# Nanobody variants against large ribosomal subunit protein eL18

Target sequence: MDGRQVASKHRGSQMSNPNSKTNAQLVDVINQLKAQSRETGSAVWRDVAIRLSKSRKNWAQPNLSRVSRHAPDGATILVPGKLLGSGEVSSNHTVAAYSVSNGAREKIEAAGGRIMTYGELMNENPSGKGVVILG

Starting nanobody, numbered sequentially rather than by an antibody scheme: EVQLVESGGGTVQPGGSLRLSCEVSGTNIRILIGGWDRQAPGKQRELVATITSSGTTKYADSVKGRFAISRDKDKNTVYLEMNNLKPEDTAVYYCDVLISQPGRNYVIGSWGQGTQVTVSS

A model of the two together, with the target as the first chain:
């Protein structure tokens, strides 16, 4: 947060004091993604930022069946929303999502995969090469 | 931005046929996997069929032999031919695609808004 702790100021968002702490956390995540896109020249982070800027009811909510359908074995999955636990996965995926249900976390980890924050993924794969966005 | 337009739904008697179309539009898109899901009232969304860019198809057991998925690479369109329709095929059918765009180093899964198929008993 805080609705004002980032040194750079390119927003006029939120600050007639309507924003909750949760909203400020989301704004910070969006700004981090935009900054990464600017630094790397990769559009993947901006694409995720744009999707997260939409109303939360319109965010992605893929389940593990959709991961298994679309993701090659070992692929890194980027969810601009919440990963849900319905379905099965048999490959060790790295997944970054805004949130992950307990069921999804258990199944991903049981298959040898791992869950990351967006920040952790941006550090490990700065350009986002090869990720699968499930929107 | 990528947009999906489903069409071809409607009402048909048991034993009838319908052809669903999913036109995917956007700048320089390539469909890597095309697919159809469906959701019947009170049920969870389920896979119906998929087709890869190489033409490999996969079907839910409940539709094998009756449904055929295909694609038109020139028009970025995915089709679902549905034959010998039964009341249990009544559902909203959703196009679900995995796409790539030249110059992007990532791929995107996208869903359509759905088209209603009703098989009256």
């Amino acid at each position: 947060m805080d609705g004002r702790q980032v040194a750079s100021k390119h927003r006029g968002s939120q600050m007639s004091n309507p924003n909750s702490k949760t909203n400020a956390q989301l704004v910070d995540v969006i700004n981090q993604l935009k900054a990464q896109s600017r630094e790397t020249g990769s559009a993947v982070w901006r694409d995720v930022a744009i999707r997260l800027s939409k109303s939360r009811k319109n965010w992605a909510q893929p389940n593990l069946s959709r991961v298994s359908r679309h993701a090659p074995d070992g692929a890194t999955i980027l969810v601009p929303g919440k990963l849900l636990g319905s379905g099965e996965v048999s490959s060790n995926h790295t997944v970054a999502a805004y949130s992950v249900s307990n069921g999804a976390r258990e199944k991903i980890e049981a298959a040898g995969g791992r869950i990351m924050t967006y920040g952790e993924l941006m550090n490990e794969n700065p350009s986002g090469k090869g990720v699968v966005i499930l929107g | 931005e990528v947009q999906l337009v489903e069409s071809g739904g409607g009402t048909v008697q048991p034993g009838g046929s319908l052809r669903l179309s999913c036109e995917v539009s956007g700048t320089n898109i390539r469909i890597l996997i095309g697919g159809w899901d469906r959701q019947a009232p009170g049920k969870q969304r389920e896979l119906v069929a998929t087709i890869t860019s190489s033409g490999t198809t996969k079907y839910a057991d409940s539709v094998k032999g009756r449904f055929a998925i295909s694609r038109d690479k020139d028009k970025n369109t995915v089709y679902l031919e549905m034959n010998n329709l039964k009341p249990e095929d009544t559902a909203v059918y959703y196009c679900d695609v995995l796409i790539s765009q030249p110059g992007r180093n990532y791929v995107i899964g996208s869903w359509g808004q759905g088209t209603q198929v009703t098989v009256s008993s």

All structures and binding effects here are model predictions, and experiments might show otherwise.

## Ile33→Phe and Leu98→Val

These swaps were predicted to be highly unfavorable for binding compared with the parent, meaning the best design so far. Ile33 in CDR1 and Leu98 in CDR3 had both rested against the target's His70. The variant had no reliable pose, and neither swap could be blamed individually.

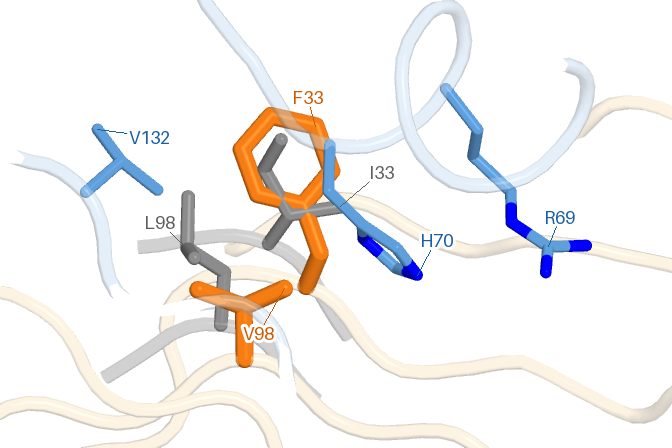
Ile33→Phe and Leu98→Val by target Arg69, His70 and Val132, with old side chains gray, new ones orange and target residues blue. Dashes in these pictures mark polar contacts in a single prediction; the description keeps to bonds found in a majority of the models.

## Asp96→Glu

The model indicated that Asp96→Glu weakened the interface. In CDR3, Asp96 had formed salt bridges with the target's helical Arg66 and Arg69 and hydrogen-bonded to His70. Glutamate kept the latter two partners but lost Arg66, while the binder's Leu98 left His70. The extra methylene probably misplaced the charge.

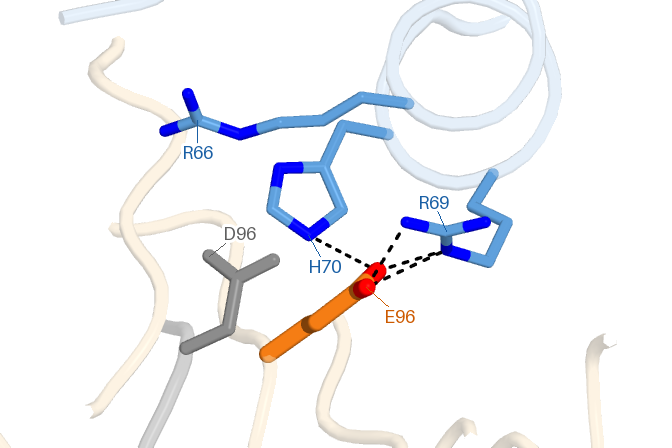
Asp96→Glu by target Arg66, Arg69 and His70.

## Val107→Glu

With Val107→Glu in CDR3, the modelled binder plausibly bound better, and it became the parent. Valine had paired backbones with target Val131 and Ile133 and touched Val132. In a shifted pose, glutamate lay against Ile133 and formed a salt bridge with target Arg51, which may have outweighed repulsion from nearby Asp47. The binder's Tyr106 and Ile108 now paired with the target strand.

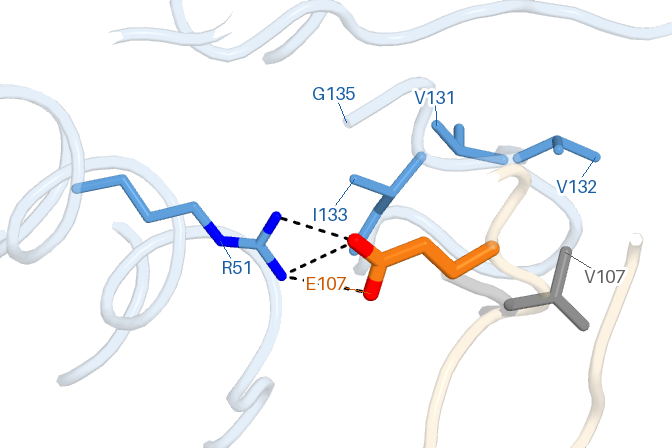
Val107→Glu by target Arg51, Val131, Val132, Ile133 and Gly135.

## Asn105→Asp

Asn105→Asp gave lower predicted affinity than the parent. This CDR3 asparagine had nestled against target Val44, Val131 and Ile133, hydrogen-bonding to the Gly128 and Val131 backbones. Aspartate met Lys129 and Gly130 instead, and the shifted binder lost its Arg104 salt bridge to target Asp47. Unlike an amide, a carboxylate cannot donate hydrogen bonds, a likely handicap here.

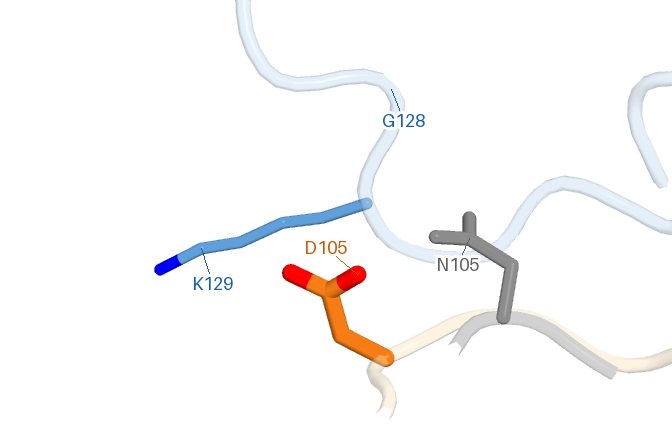
Asn105→Asp by target Gly128 and Lys129, with the old binder overlaid on the new pose.

## Ile33→Tyr and Asp96→Asn

With both swaps included, the binder was expected to fall far short of the parent. Tyr33 touched target Arg69 as well as His70. Asn96 still hydrogen-bonded to His70, but both arginine salt bridges vanished and the pose moved. Lost charge was a plausible cause, though tyrosine's share was not isolated.

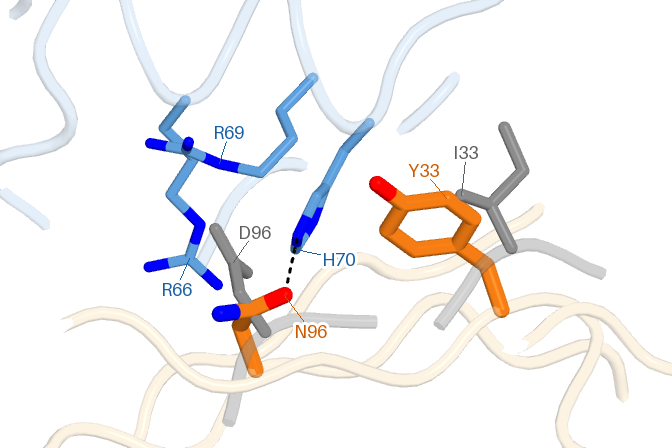
Ile33→Tyr and Asp96→Asn by target Arg66, Arg69 and His70.

## Asp96→Gln and Ile108→Tyr

Relative to the parent, this pair seemed to strongly disfavor complex formation in the model. Glutamine removed the charge facing the target's arginines. Tyrosine replaced a CDR3 isoleucine that had sat among target His70, Ala71, Val132 and Leu134, its backbone bonded to Ile133 and Gly135. No dependable pose emerged to separate the effects.

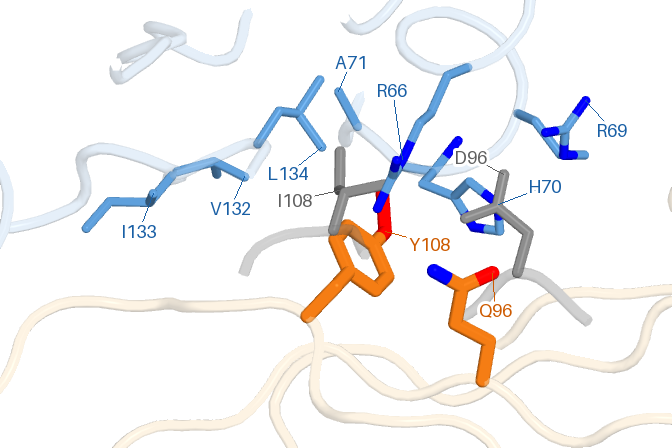
Asp96→Gln and Ile108→Tyr by target Arg66, Arg69, His70, Ala71 and Val132 through Leu134.

## Ile108→Phe

Ile108→Phe was computed to be very unfavorable for binding. The model could not place the variant with confidence. Since phenylalanine is also hydrophobic, the pocket between the target's helix and strand probably required isoleucine's size or shape.

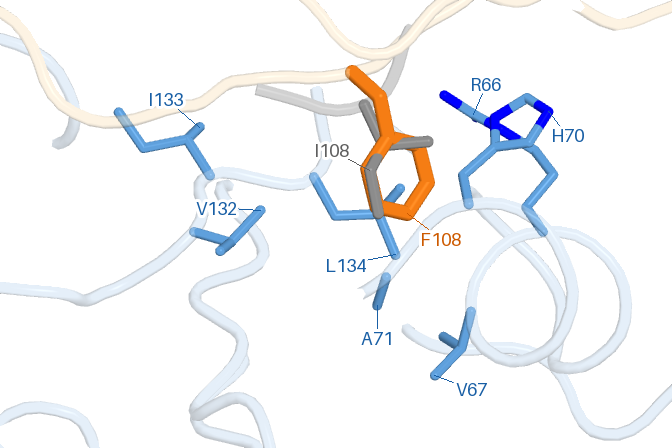
Ile108→Phe by target Arg66, Val67, His70, Ala71 and Val132 through Leu134.

## Ile108→Glu

According to the model, Ile108→Glu greatly weakened the interface. The pose changed, and glutamate paired with target Arg51, giving up isoleucine's pocket and backbone bonds. The binder's Asn105 also lost its hydrogen bonds to target Gly128 and Val131. A salt bridge was apparently poor compensation.

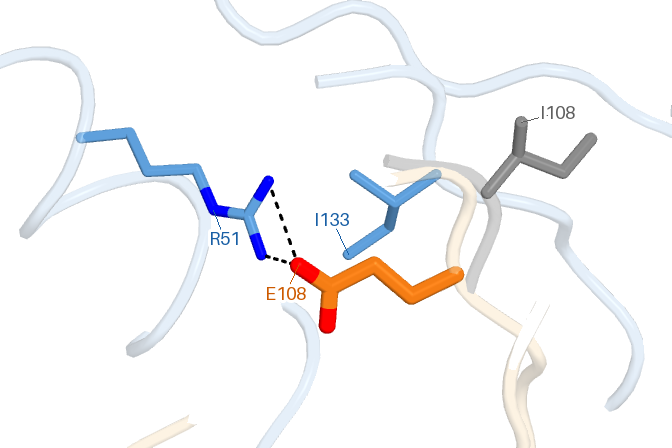
Ile108→Glu by target Arg51 and Ile133, with the old binder overlaid on the new pose.

## Tyr106→Ile and Ile108→Trp

With these CDR3 swaps, the binder plausibly bound much worse in the prediction. Tyr106 had touched target Val132 and paired with Ile133, but the variant yielded no trustworthy pose. Tryptophan may have overfilled Ile108's pocket, although Ile106 could have contributed.

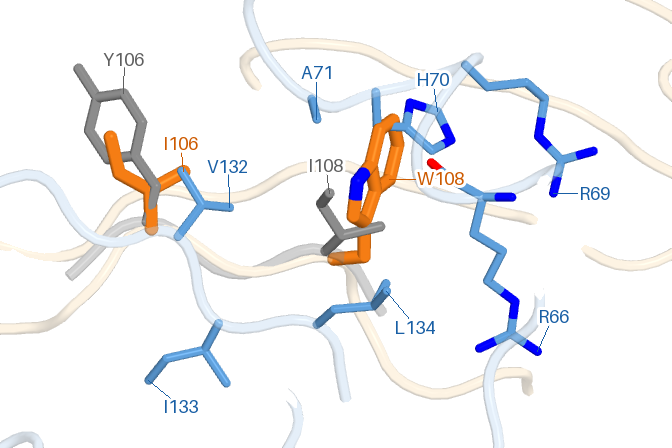
Tyr106→Ile and Ile108→Trp overlaid on the parent's pose, by target Arg66, Arg69, His70, Ala71 and Val132 through Leu134.

## Leu98→His

For Leu98→His, predicted affinity was similar to the parent's, and the swap was not kept. Leucine had simply leaned on target His70; histidine added hydrogen bonds to it and reached Val132. The shifted pose cost the binder's Ile33 and Asp96 their packing against His70, and Leu47 its contact with Arg69, perhaps cancelling the gains.

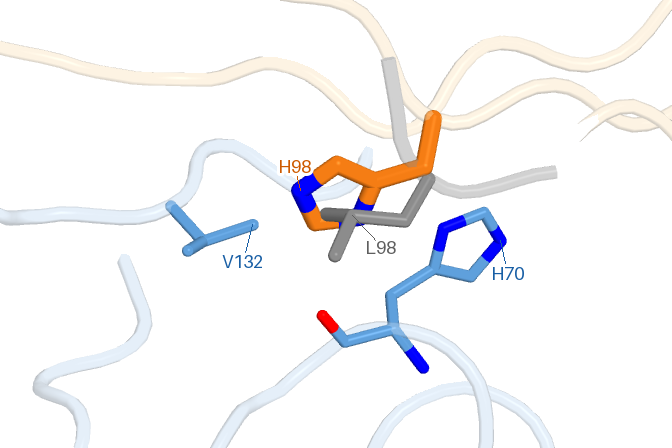
Leu98→His by target His70 and Val132.

## Leu98→Thr

Carrying Leu98→Thr, the binder was expected to underperform the parent badly. No credible pose was found. Short, β-branched threonine may have been ill-suited to covering target His70 as leucine had.

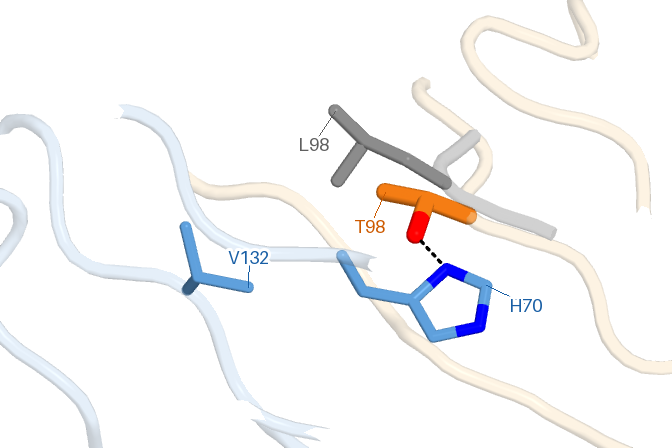
Leu98→Thr by target His70 and Val132.

## Leu98→Ala

Against the parent, Leu98→Ala appeared to disfavor the modelled complex. Alanine still touched target His70, presumably covering less of it. The binder's Tyr106 gained contacts with target His70 and Pro72, while Asn105 lost packing against Val131.

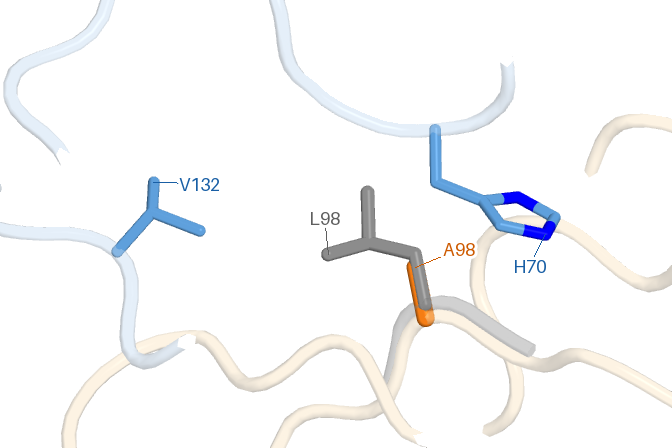
Leu98→Ala by target His70 and Val132.

## Ile33→Gly

Ile33→Gly was predicted to be favorable for binding and joined Glu107 in the parent. Glycine gave up the contact with target His70 and made no lasting replacement. As the pose shifted, binder Asn105 lost its bonds to target Gly128 and Val131, but framework Trp36 and Ala49 gained backbone hydrogen bonds to Arg69, and CDR2's Thr50 bonded to it too. Removing bulk may have let this face settle onto the helix.

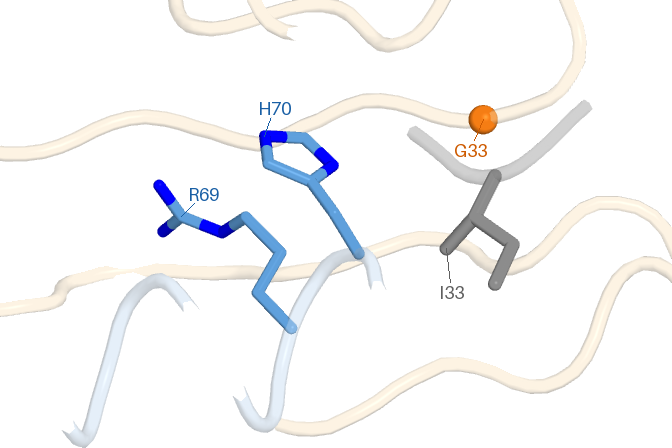
Ile33→Gly by target Arg69 and His70.

## Leu98→Lys and Tyr106→Ser

The model suggested that these swaps together strengthened the interface, and both were carried forward. Lysine maintained contact with target His70. In the parent's pose, Tyr106 had lain on target Ala43, Val44, Val131 and Ile133 and bonded to Asp47; serine instead paired backbones with Ile133. The binder shifted, returning Asn105 to target Val44 and giving framework Asp37 a salt bridge with Arg66, though binder Arg45 also neared that positive charge. Neither swap could be credited alone.

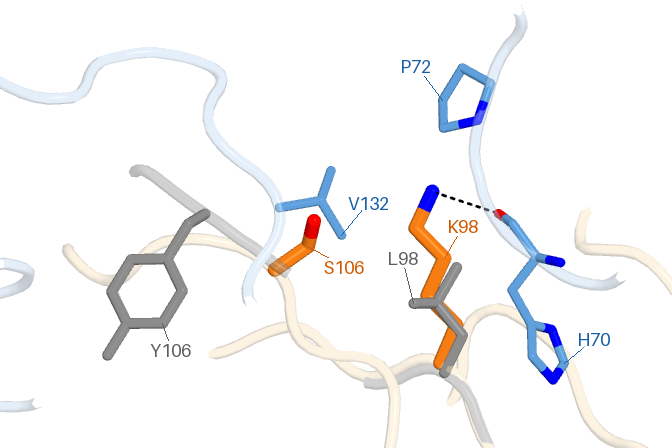
Leu98→Lys and Tyr106→Ser by target His70, Pro72 and Val132, with the old binder overlaid on the new pose.

## Ile108→Tyr

With Ile108→Tyr alone, the modelled binder plausibly bound far worse. Isoleucine had filled the target pocket beside His70 and Leu134, whereas tyrosine left the pose unresolved. As with phenylalanine, the ring was probably a poor fit.

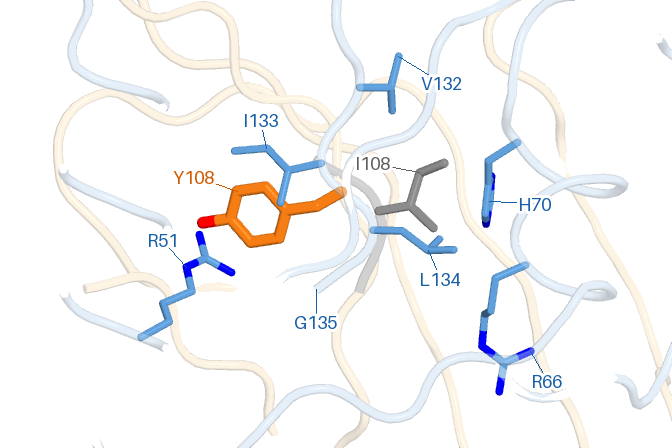
Ile108→Tyr overlaid on the parent's pose, by target Arg51, Arg66, His70 and Val132 through Gly135.

## Asn105→Ser

Predicted affinity with Asn105→Ser was lower than the parent's. Serine still touched target Val131 and Ile133 but lost Val44 and both hydrogen bonds to the loop backbone. As with aspartate, the missing amide was the likely reason.

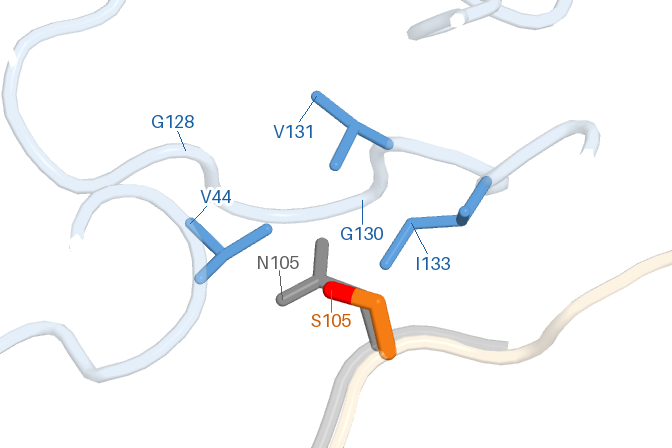
Asn105→Ser by target Val44, Gly128, Gly130, Val131 and Ile133.

## The resulting design

The best design combined Ile33→Gly, Leu98→Lys, Tyr106→Ser and Val107→Glu. It had a confidently modelled interface and was predicted to bind far better than the starting nanobody.

Final sequence: EVQLVESGGGTVQPGGSLRLSCEVSGTNIRILGGGWDRQAPGKQRELVATITSSGTTKYADSVKGRFAISRDKDKNTVYLEMNNLKPEDTAVYYCDVKISQPGRNSEIGSWGQGTQVTVSS

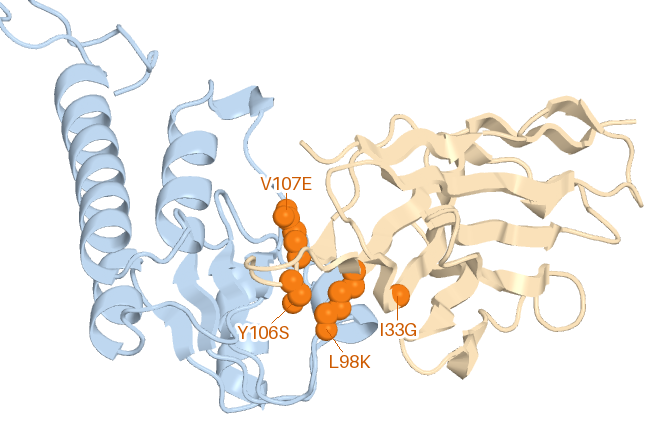
The final complex, with the target pale blue, the binder pale orange and side chains that differ from the start as orange spheres.

## What eL18 wants from a binder

At the target's helix, the predictions favored short acidic side chains: binder Asp96 and Asp37 each engaged both Arg66 and Arg69. Along the target's strand, they favored backbone pairing through binder residues 106 and 108, with isoleucine filling the adjoining pocket. On either side, binder Asn105 supplied an amide for the target's loop backbone, Glu107 met target Arg51, and Arg104 met target Asp47.

Binder position 33 did best as glycine. Position 98 accepted longer side chains against target His70, namely leucine, histidine and lysine, the last tested only alongside Ser106.

The predictions argued against aromatic or acidic residues at 108, alanine or threonine at 98, replacing the amide at 105, and lengthening Asp96. Neutral residues at 96, aromatics at 33 and valine at 98 also fared poorly, but were tested only in pairs.